A nanobody against ribonuclease HII

The starting design is a nanobody of 122 residues, set against ribonuclease HII from a Candidatus Saccharibacteria bacterium. Structures and binding outcomes alike come from computer prediction, not measurement.

Target: MRLENSLRRDGKLFVCGIDEVGRGCLAGPLVAAAVILPANWRKPLKDSKLLSAQMREELNEYILEKSLASGIGWVDNFDVDELGLTQSVRLAYMRALEDMNSGFSIAVIDGNYNYLDDFEVAQTLIKADQKVSCVAAASIIAKVARDKYMSKQSEIHPEYDFIKNVGYGTKKHREALMNNGLTSLHRKSFCKAFL

Starting design: QVQLQESGGGSVQPGGSLTLSCAASGYTDSIKAMGWFRQAPGKENEGVAAIEIKSGSTTYADSVKGRFTISRDNAKDTVYLRMNSLKPEDTAIYYCASLQINVRPPFSGLYWGQGTQVTVSS

Here is the predicted structure of the unmutated complex.
Amino acid sequence: MRLENSLRRDGKLFVCGIDEVGRGCLAGPLVAAAVILPANWRKPLKDSKLLSAQMREELNEYILEKSLASGIGWVDNFDVDELGLTQSVRLAYMRALEDMNSGFSIAVIDGNYNYLDDFEVAQTLIKADQKVSCVAAASIIAKVARDKYMSKQSEIHPEYDFIKNVGYGTKKHREALMNNGLTSLHRKSFCKAFL
Amino acid sequence: QVQLQESGGGSVQPGGSLTLSCAASGYTDSIKAMGWFRQAPGKENEGVAAIEIKSGSTTYADSVKGRFTISRDNAKDTVYLRMNSLKPEDTAIYYCASLQINVRPPFSGLYWGQGTQVTVSS
Repeated sequence: MRLENSLRRDGKLFVCGIDEVGRGCLAGPLVAAAVILPANWRKPLKDSKLLSAQMREELNEYILEKSLASGIGWVDNFDVDELGLTQSVRLAYMRALEDMNSGFSIAVIDGNYNYLDDFEVAQTLIKADQKVSCVAAASIIAKVARDKYMSKQSEIHPEYDFIKNVGYGTKKHREALMNNGLTSLHRKSFCKAFL
Repeated sequence: QVQLQESGGGSVQPGGSLTLSCAASGYTDSIKAMGWFRQAPGKENEGVAAIEIKSGSTTYADSVKGRFTISRDNAKDTVYLRMNSLKPEDTAIYYCASLQINVRPPFSGLYWGQGTQVTVSS
């Protein structure tokens, strides 16, 4: 809460964290989330990627119950191919904010690129998912939603190991591409080097 | 929709006190937090204090901490800003605002009241 509390003391009373999952995947959607946490938030959220899937799911439910506002934005693999990665992340962020359907004082974006740079109330912070509770919360929500989607897709496309790789280009995933070709979930523009 | 009406502004001498109130009416069940913001002449809008409806947790800008107190009357859907030890720098239009869900907002916007003038004459 250090950055959120500093922003609040500077008069930015409602801090929104934004993050996405699935940028580098060969398959599946890009998912973003936006979260406003209560000022008295004390639950540790950093290092959520080290948690078991069950623990991360429990944190997800807690965040959704206790947050002041939250939203999720989806951009499918076809749109990622059509729009390119930068515009797809921007679209996912906008959809997350629309789904949150709430105002805010400032948005904090994970990383060093401001995908909302035509909006005057957003800033970036490198490793914000490790430093800022509302960004860590957004990271958890986006990851749980995307992983659940990819788990369901693994039942339809069992050859690609989606249950484990969730669409990322692991060795098993790349071998499956060479052996079986693309599915309707694959980002064709990302996969050319592996065919 | 939620409607916000501020009252209690006025003129005071330095060191004086005022209490602002903000009554919320309409669809108030969607309100998650309420706060006070101010805009001094030639300055950007800044948050002053906020209170979260469910927890009662309060937040203050450093410029007012220790001098201003935000509180809430649950029965009246009303928040108050008690301002003590007022300084000429506190001269501004004070706006009540609410954080709501399930309402179509601008991305960076809050729902605002009409504002009430506070003047601290030096």

Numbering runs sequentially along each chain, without an antibody scheme. The binder's A33, F37, A50, L99 and L110 gather around target F14, on a strand. In CDR3, binder F107 lies against target L97, E98, F104 and F119. In CDR2, binder E52 hydrogen-bonds to the backbone of target A39, while the framework's D62 forms a salt bridge with target R9. Every change below is to the binder and is judged against the running best, initially this design.

Problem: What happens with L99→M and N102→S, both in CDR3?

Solution: Predicted binding is weaker. L99 rests on target F14 and L68, and N102 grazes target N101, but the variant cannot be placed reliably. Flexible methionine may fit less snugly than branched leucine, though either change could be responsible.

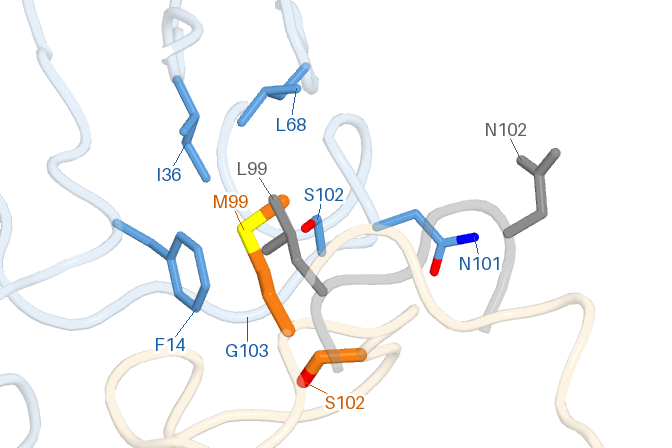
L99→M and N102→S near target F14, L68 and N101, with old side chains gray, new ones orange and target residues blue. These views use one predicted model apiece and draw its polar contacts as dashes; a bond that most other predictions lack is treated as absent in the text.

Problem: How do E52→S in CDR2 and F107→I in CDR3 fare together?

Solution: The variant is a much poorer predicted binder, with an uncertain pose. Serine may be too short to reach target P38 and A39 as glutamate does, while isoleucine removes the ring lying against target L97 and F119. The two effects cannot be separated here.

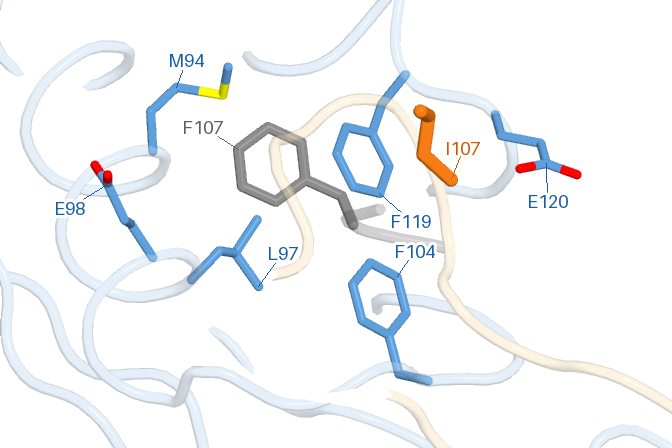
F107→I near target L97, E98, F104 and F119.

Problem: What does Q100→T do in CDR3?

Solution: Predicted binding is stronger, and this becomes the running best. Both side chains only skim the target loop around N101 and S102, but binder V103 gains a backbone hydrogen bond to target N101. The shorter, branched threonine may help indirectly by shaping CDR3.

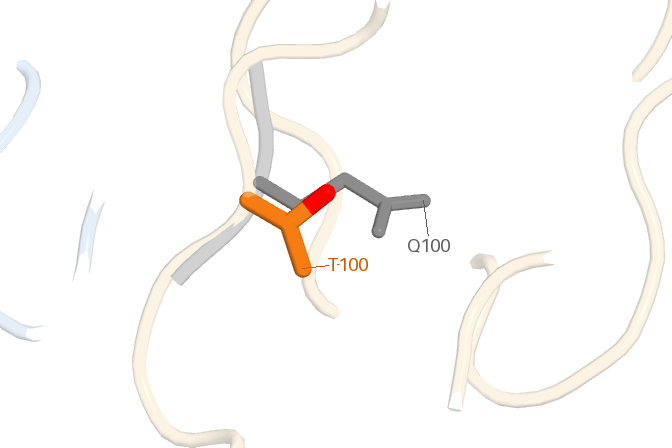
Q100→T, with no target residue near enough to draw.

Problem: What comes of I101→V and N102→G in CDR3?

Solution: The variant is a better predicted binder, and both changes are kept. Valine retains isoleucine's contact with target A69. Where asparagine has no lasting contact, G102 forms a backbone hydrogen bond with target N101, although binder V103 loses its own and F107 leaves target E98. Glycine may let the backbones approach, but neither change is tested alone.

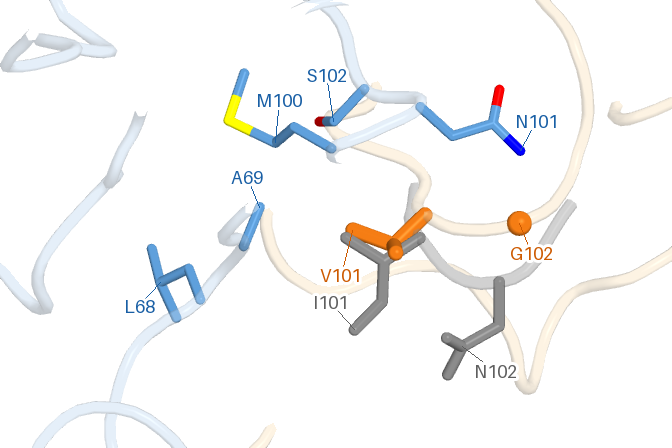
I101→V and N102→G near target L68, A69 and N101.

Problem: How does M34→V in CDR1 fare with V101→Y and S108→W in CDR3?

Solution: Predicted binding is much weaker. Position 34 still only brushes target F14, and tyrosine gives up target A69. Tryptophan extends serine's contact with target F104 to M94, L97, F119 and V121, yet binder F37, G47 and T59 lose contacts with target F14, G11 and R8. The added bulk may lever the binder out of position.

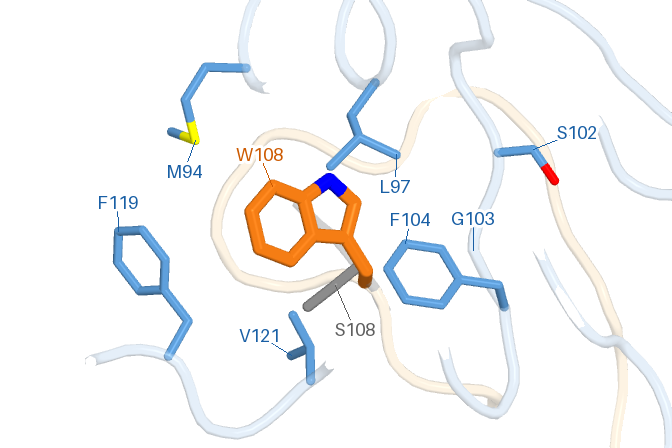
S108→W among target M94, L97, F104, F119 and V121.

Problem: What does F107→I do by itself?

Solution: Predicted binding is about the same, and the running best stands. Phenylalanine touches target M94, L97 and F119, whereas isoleucine finds no consistent partner. The ring seems dispensable, which casts suspicion on E52→S in the earlier pairing, although CDR3 has since changed.

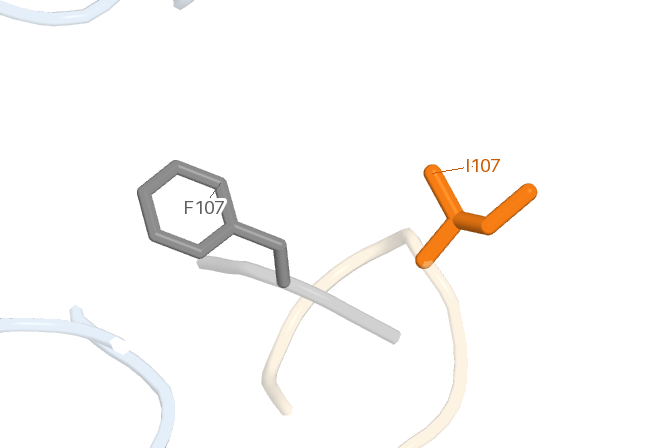
F107→I with the old binder laid onto the new pose and no target residue near enough to draw.

Problem: What follows from G109→H and L110→I in CDR3?

Solution: This is a far poorer predicted binder, with no dependable placement. G109 forms a backbone hydrogen bond with target G103, and L110 lies against target F14 and G103. Histidine may crowd this close approach, or isoleucine's earlier branch may spoil the fit.

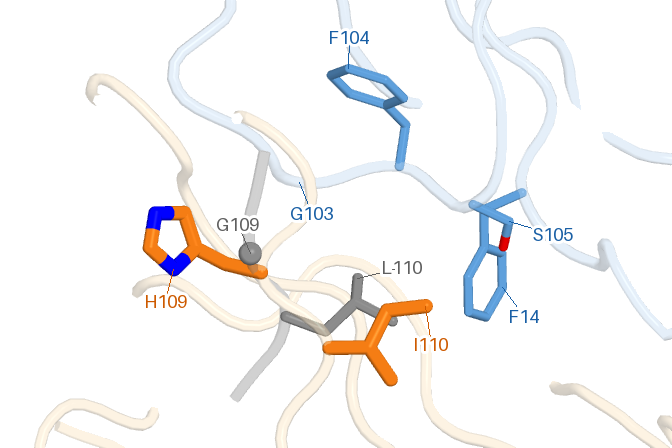
G109→H and L110→I near target F14, G103 and F104.

Problem: And G109→S alone?

Solution: Predicted binding is stronger, and serine is carried forward. The backbone hydrogen bond with target G103 fades to a light touch, while binder F107 gains target E120. These contacts do not clearly explain the gain, though a small side chain might steady the loop without crowding it.

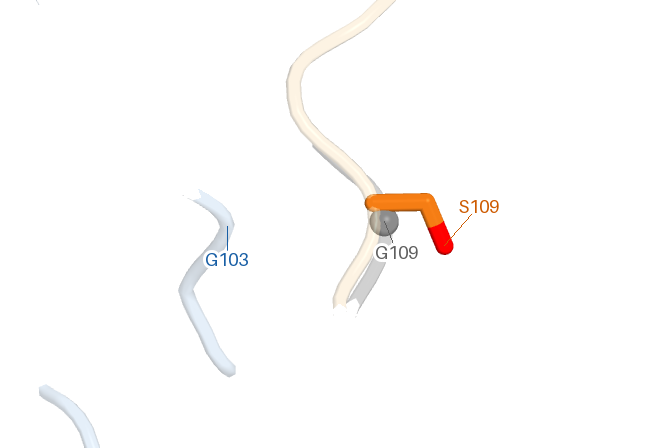
G109→S beside target G103.

Problem: What happens with K32→F in CDR1 and G102→F in CDR3?

Solution: Predicted binding is far weaker, and the pose is unresolved. K32 lies on target L68, and G102 bonds to the backbone of target N101. A rigid ring could be hard to accommodate at either site.

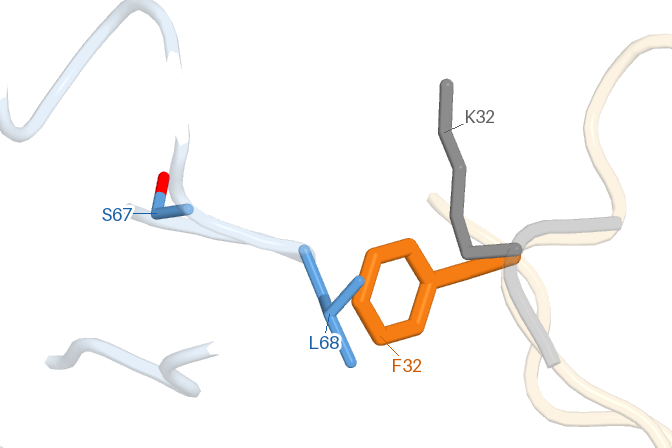
K32→F near target S67 and L68, with the variant laid onto the earlier design's pose.

Problem: How do two CDR3 tyrosines, G102→Y and L110→Y, fare?

Solution: They make a much poorer predicted binder that cannot be positioned with confidence. One replaces the glycine bonded to target N101, the other the leucine against target F14 and G103. Either spot may lack room for a large polar ring.

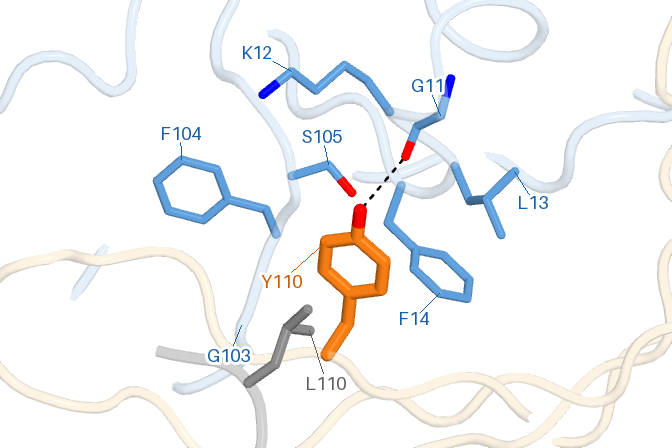
L110→Y near target L13, F14 and G103.

Problem: What does P105→R do in CDR3?

Solution: Predicted binding is essentially unchanged, so proline stays. It has no persistent contact, and arginine only skims target N101, S102 and G103. A backbone hydrogen bond from binder T100 to target S102 disappears, as does binder F107's contact with target E120, at no evident cost.

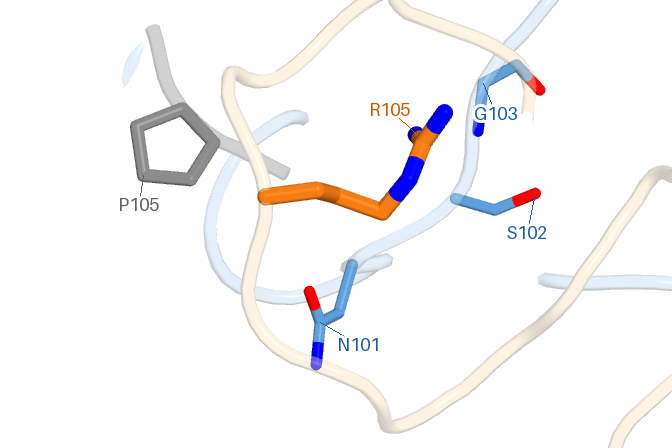
P105→R beside target N101, S102 and G103.

Problem: What is the effect of K32→M in CDR1?

Solution: Predicted binding is much weaker. Methionine lies on target L68 just as lysine does, and the lost contacts, binder T100 with target S102 and binder F107 with target E120, are those that P105→R sheds harmlessly. Contacts therefore do not explain the result. Lysine's charge may matter, since K32→F also removes it.

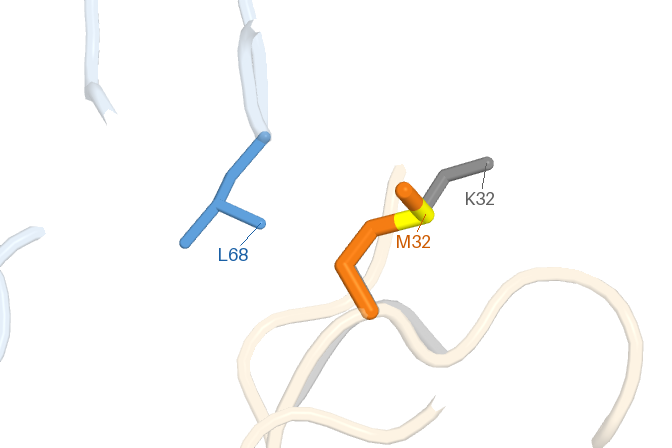
K32→M beside target L68.

Problem: What about A50→V in CDR2?

Solution: The variant is a far poorer predicted binder and has no trustworthy pose. Alanine sits against target L13 and F14. As this is the only change, the likely reading is that the space fits a methyl group but not valine's branches.

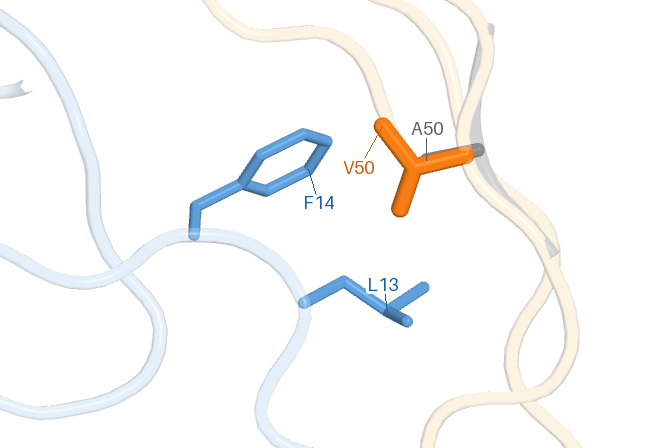
A50→V near target L13 and F14, with the variant laid onto the earlier design's pose.

Problem: What comes of E52→T in CDR2 with S108→T in CDR3?

Solution: Predicted binding is far weaker, and the placement is uncertain. E52 touches target P38 and L68 and bonds to A39, a reach that threonine, like serine, probably lacks. S108 lies against target F104, backbone bonded to backbone, where an extra methyl could also interfere.

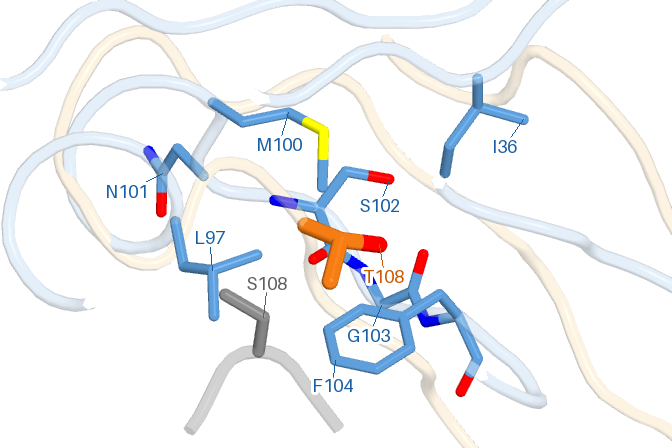
S108→T near target L97, G103 and F104, with the variant laid onto the earlier design's pose.

Problem: How do P105→G, F107→I and S108→G fare together in CDR3?

Solution: The result is a better predicted binder and the new running best. Position 105 remains without a regular partner. I107 meets target M94, L97 and F119, trading phenylalanine's E120 contact for L97. G108 gives up serine's packing on target F104 but keeps the backbone bond, while binder T100 loses its bond to target S102. The glycines may let isoleucine settle into the hydrophobic patch, though no single change can take the credit.

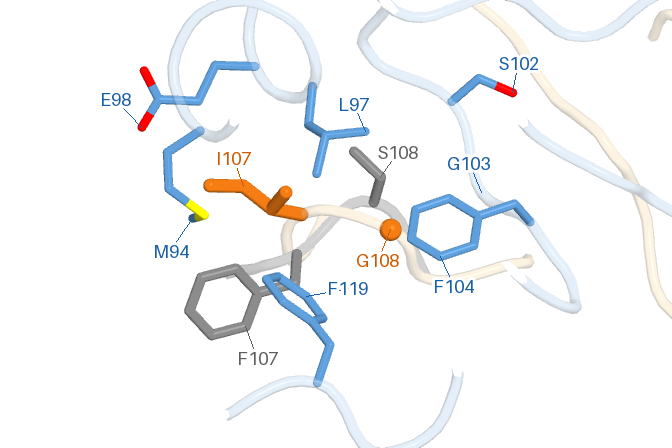
F107→I and S108→G near target M94, L97, F104 and F119.

Problem: What do two CDR3 valines, L99→V and I107→V, do?

Solution: Predicted binding is weaker. Leucine spans target F14, I36, L68 and G103, but V99 reaches only F14. V107 keeps isoleucine's partners and adds target E98. Binder L110 gains target F104, while binder G102 loses its bond to target N101. Lost reach at 99 is the likelier cause, though it is not isolated.

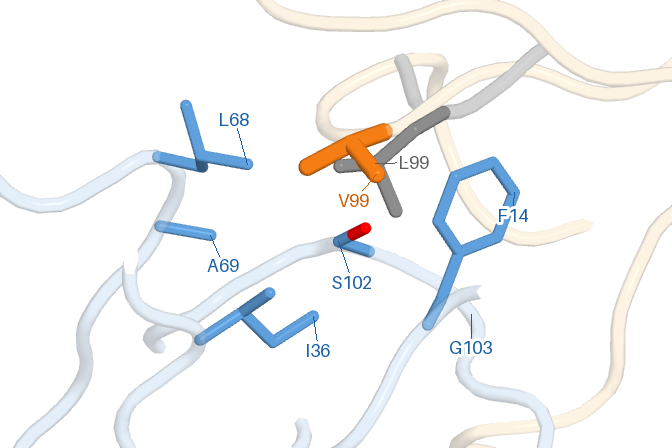
L99→V near target F14, I36, L68 and G103.

Problem: What happens when T59→D in CDR2 joins V101→H and I107→Y in CDR3?

Solution: The variant is a much poorer predicted binder. Aspartate turns threonine's contact with target R8 into a salt bridge, and histidine exchanges target A69 for a hydrogen bond to the backbone of target M100. Tyrosine loses hold of target M94, L97 and F119. The new polar bonds apparently do not repay the lost hydrophobic packing.

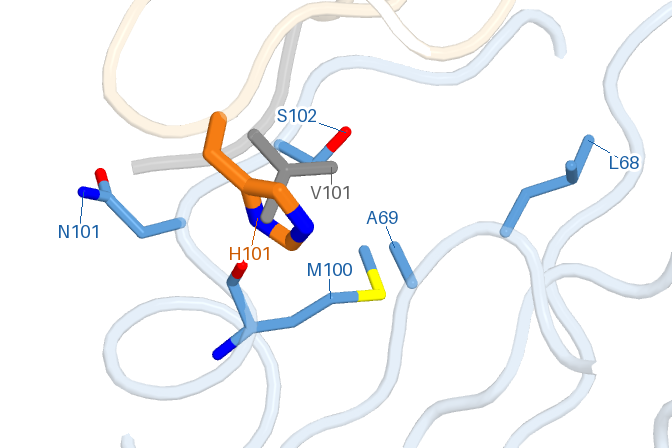
V101→H near target A69, M100 and N101.

Problem: How does G35→M in CDR1 fare with G102→I in CDR3?

Solution: Predicted binding is far weaker. Methionine presses on target F14, which glycine only grazes, but binder F37 loses target L13 and F14. Isoleucine forfeits the backbone bond with target N101, and binder V101 leaves target A69. Both larger side chains may push their neighbours off the target.

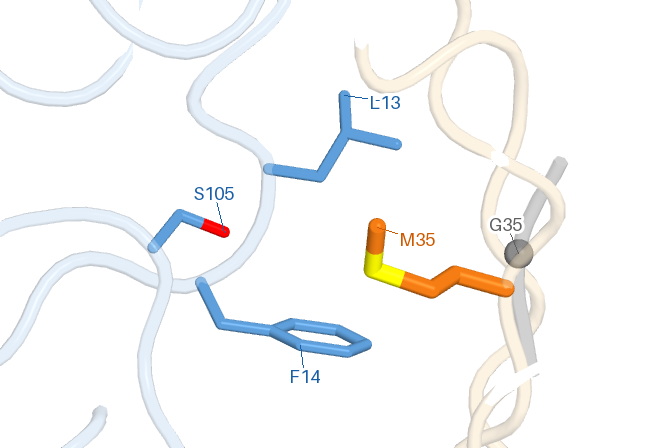
G35→M near target L13, F14 and S105.

The best design overall carries Q100→T, I101→V, N102→G, P105→G, F107→I, S108→G and G109→S, all in CDR3. It is a far better predicted binder than the start, and its interface is modelled with confidence.

Final design: QVQLQESGGGSVQPGGSLTLSCAASGYTDSIKAMGWFRQAPGKENEGVAAIEIKSGSTTYADSVKGRFTISRDNAKDTVYLRMNSLKPEDTAIYYCASLTVGVRGPIGSLYWGQGTQVTVSS

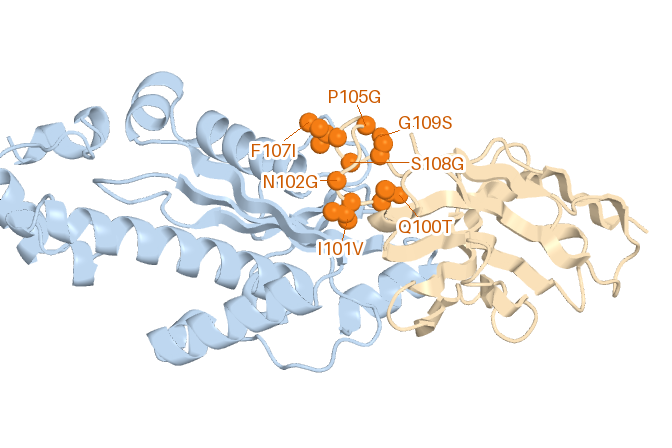
The final complex, target pale blue and binder pale orange, with side chains that differ from the start as orange spheres.

The predictions favor a close hydrophobic fit around target L13 and F14, supplied by binder A33, F37, A50, L99 and L110, with alanine at 50 and leucine's reach at 99. They favor valine at binder 101 against target A69, and a nonpolar residue such as isoleucine at binder 107 against target M94, L97 and F119. Small residues appear to suit the target loop from N101 to F104: glycines at binder 102 and 108 make backbone hydrogen bonds, and serine is preferred at 109.

Outside CDR3, the predictions favor keeping binder K32 beside target L68 and the long E52 reaching target A39. The binder's G47 backbone bond to target G11 and D62 salt bridge to target R9 persist, though neither is tested. The main thing to avoid appears to be added bulk at binder 50 and, judging from combined changes, at 35, 101, 102, 108 and 110. New contacts seem to be of little value when they cost the packing already in place.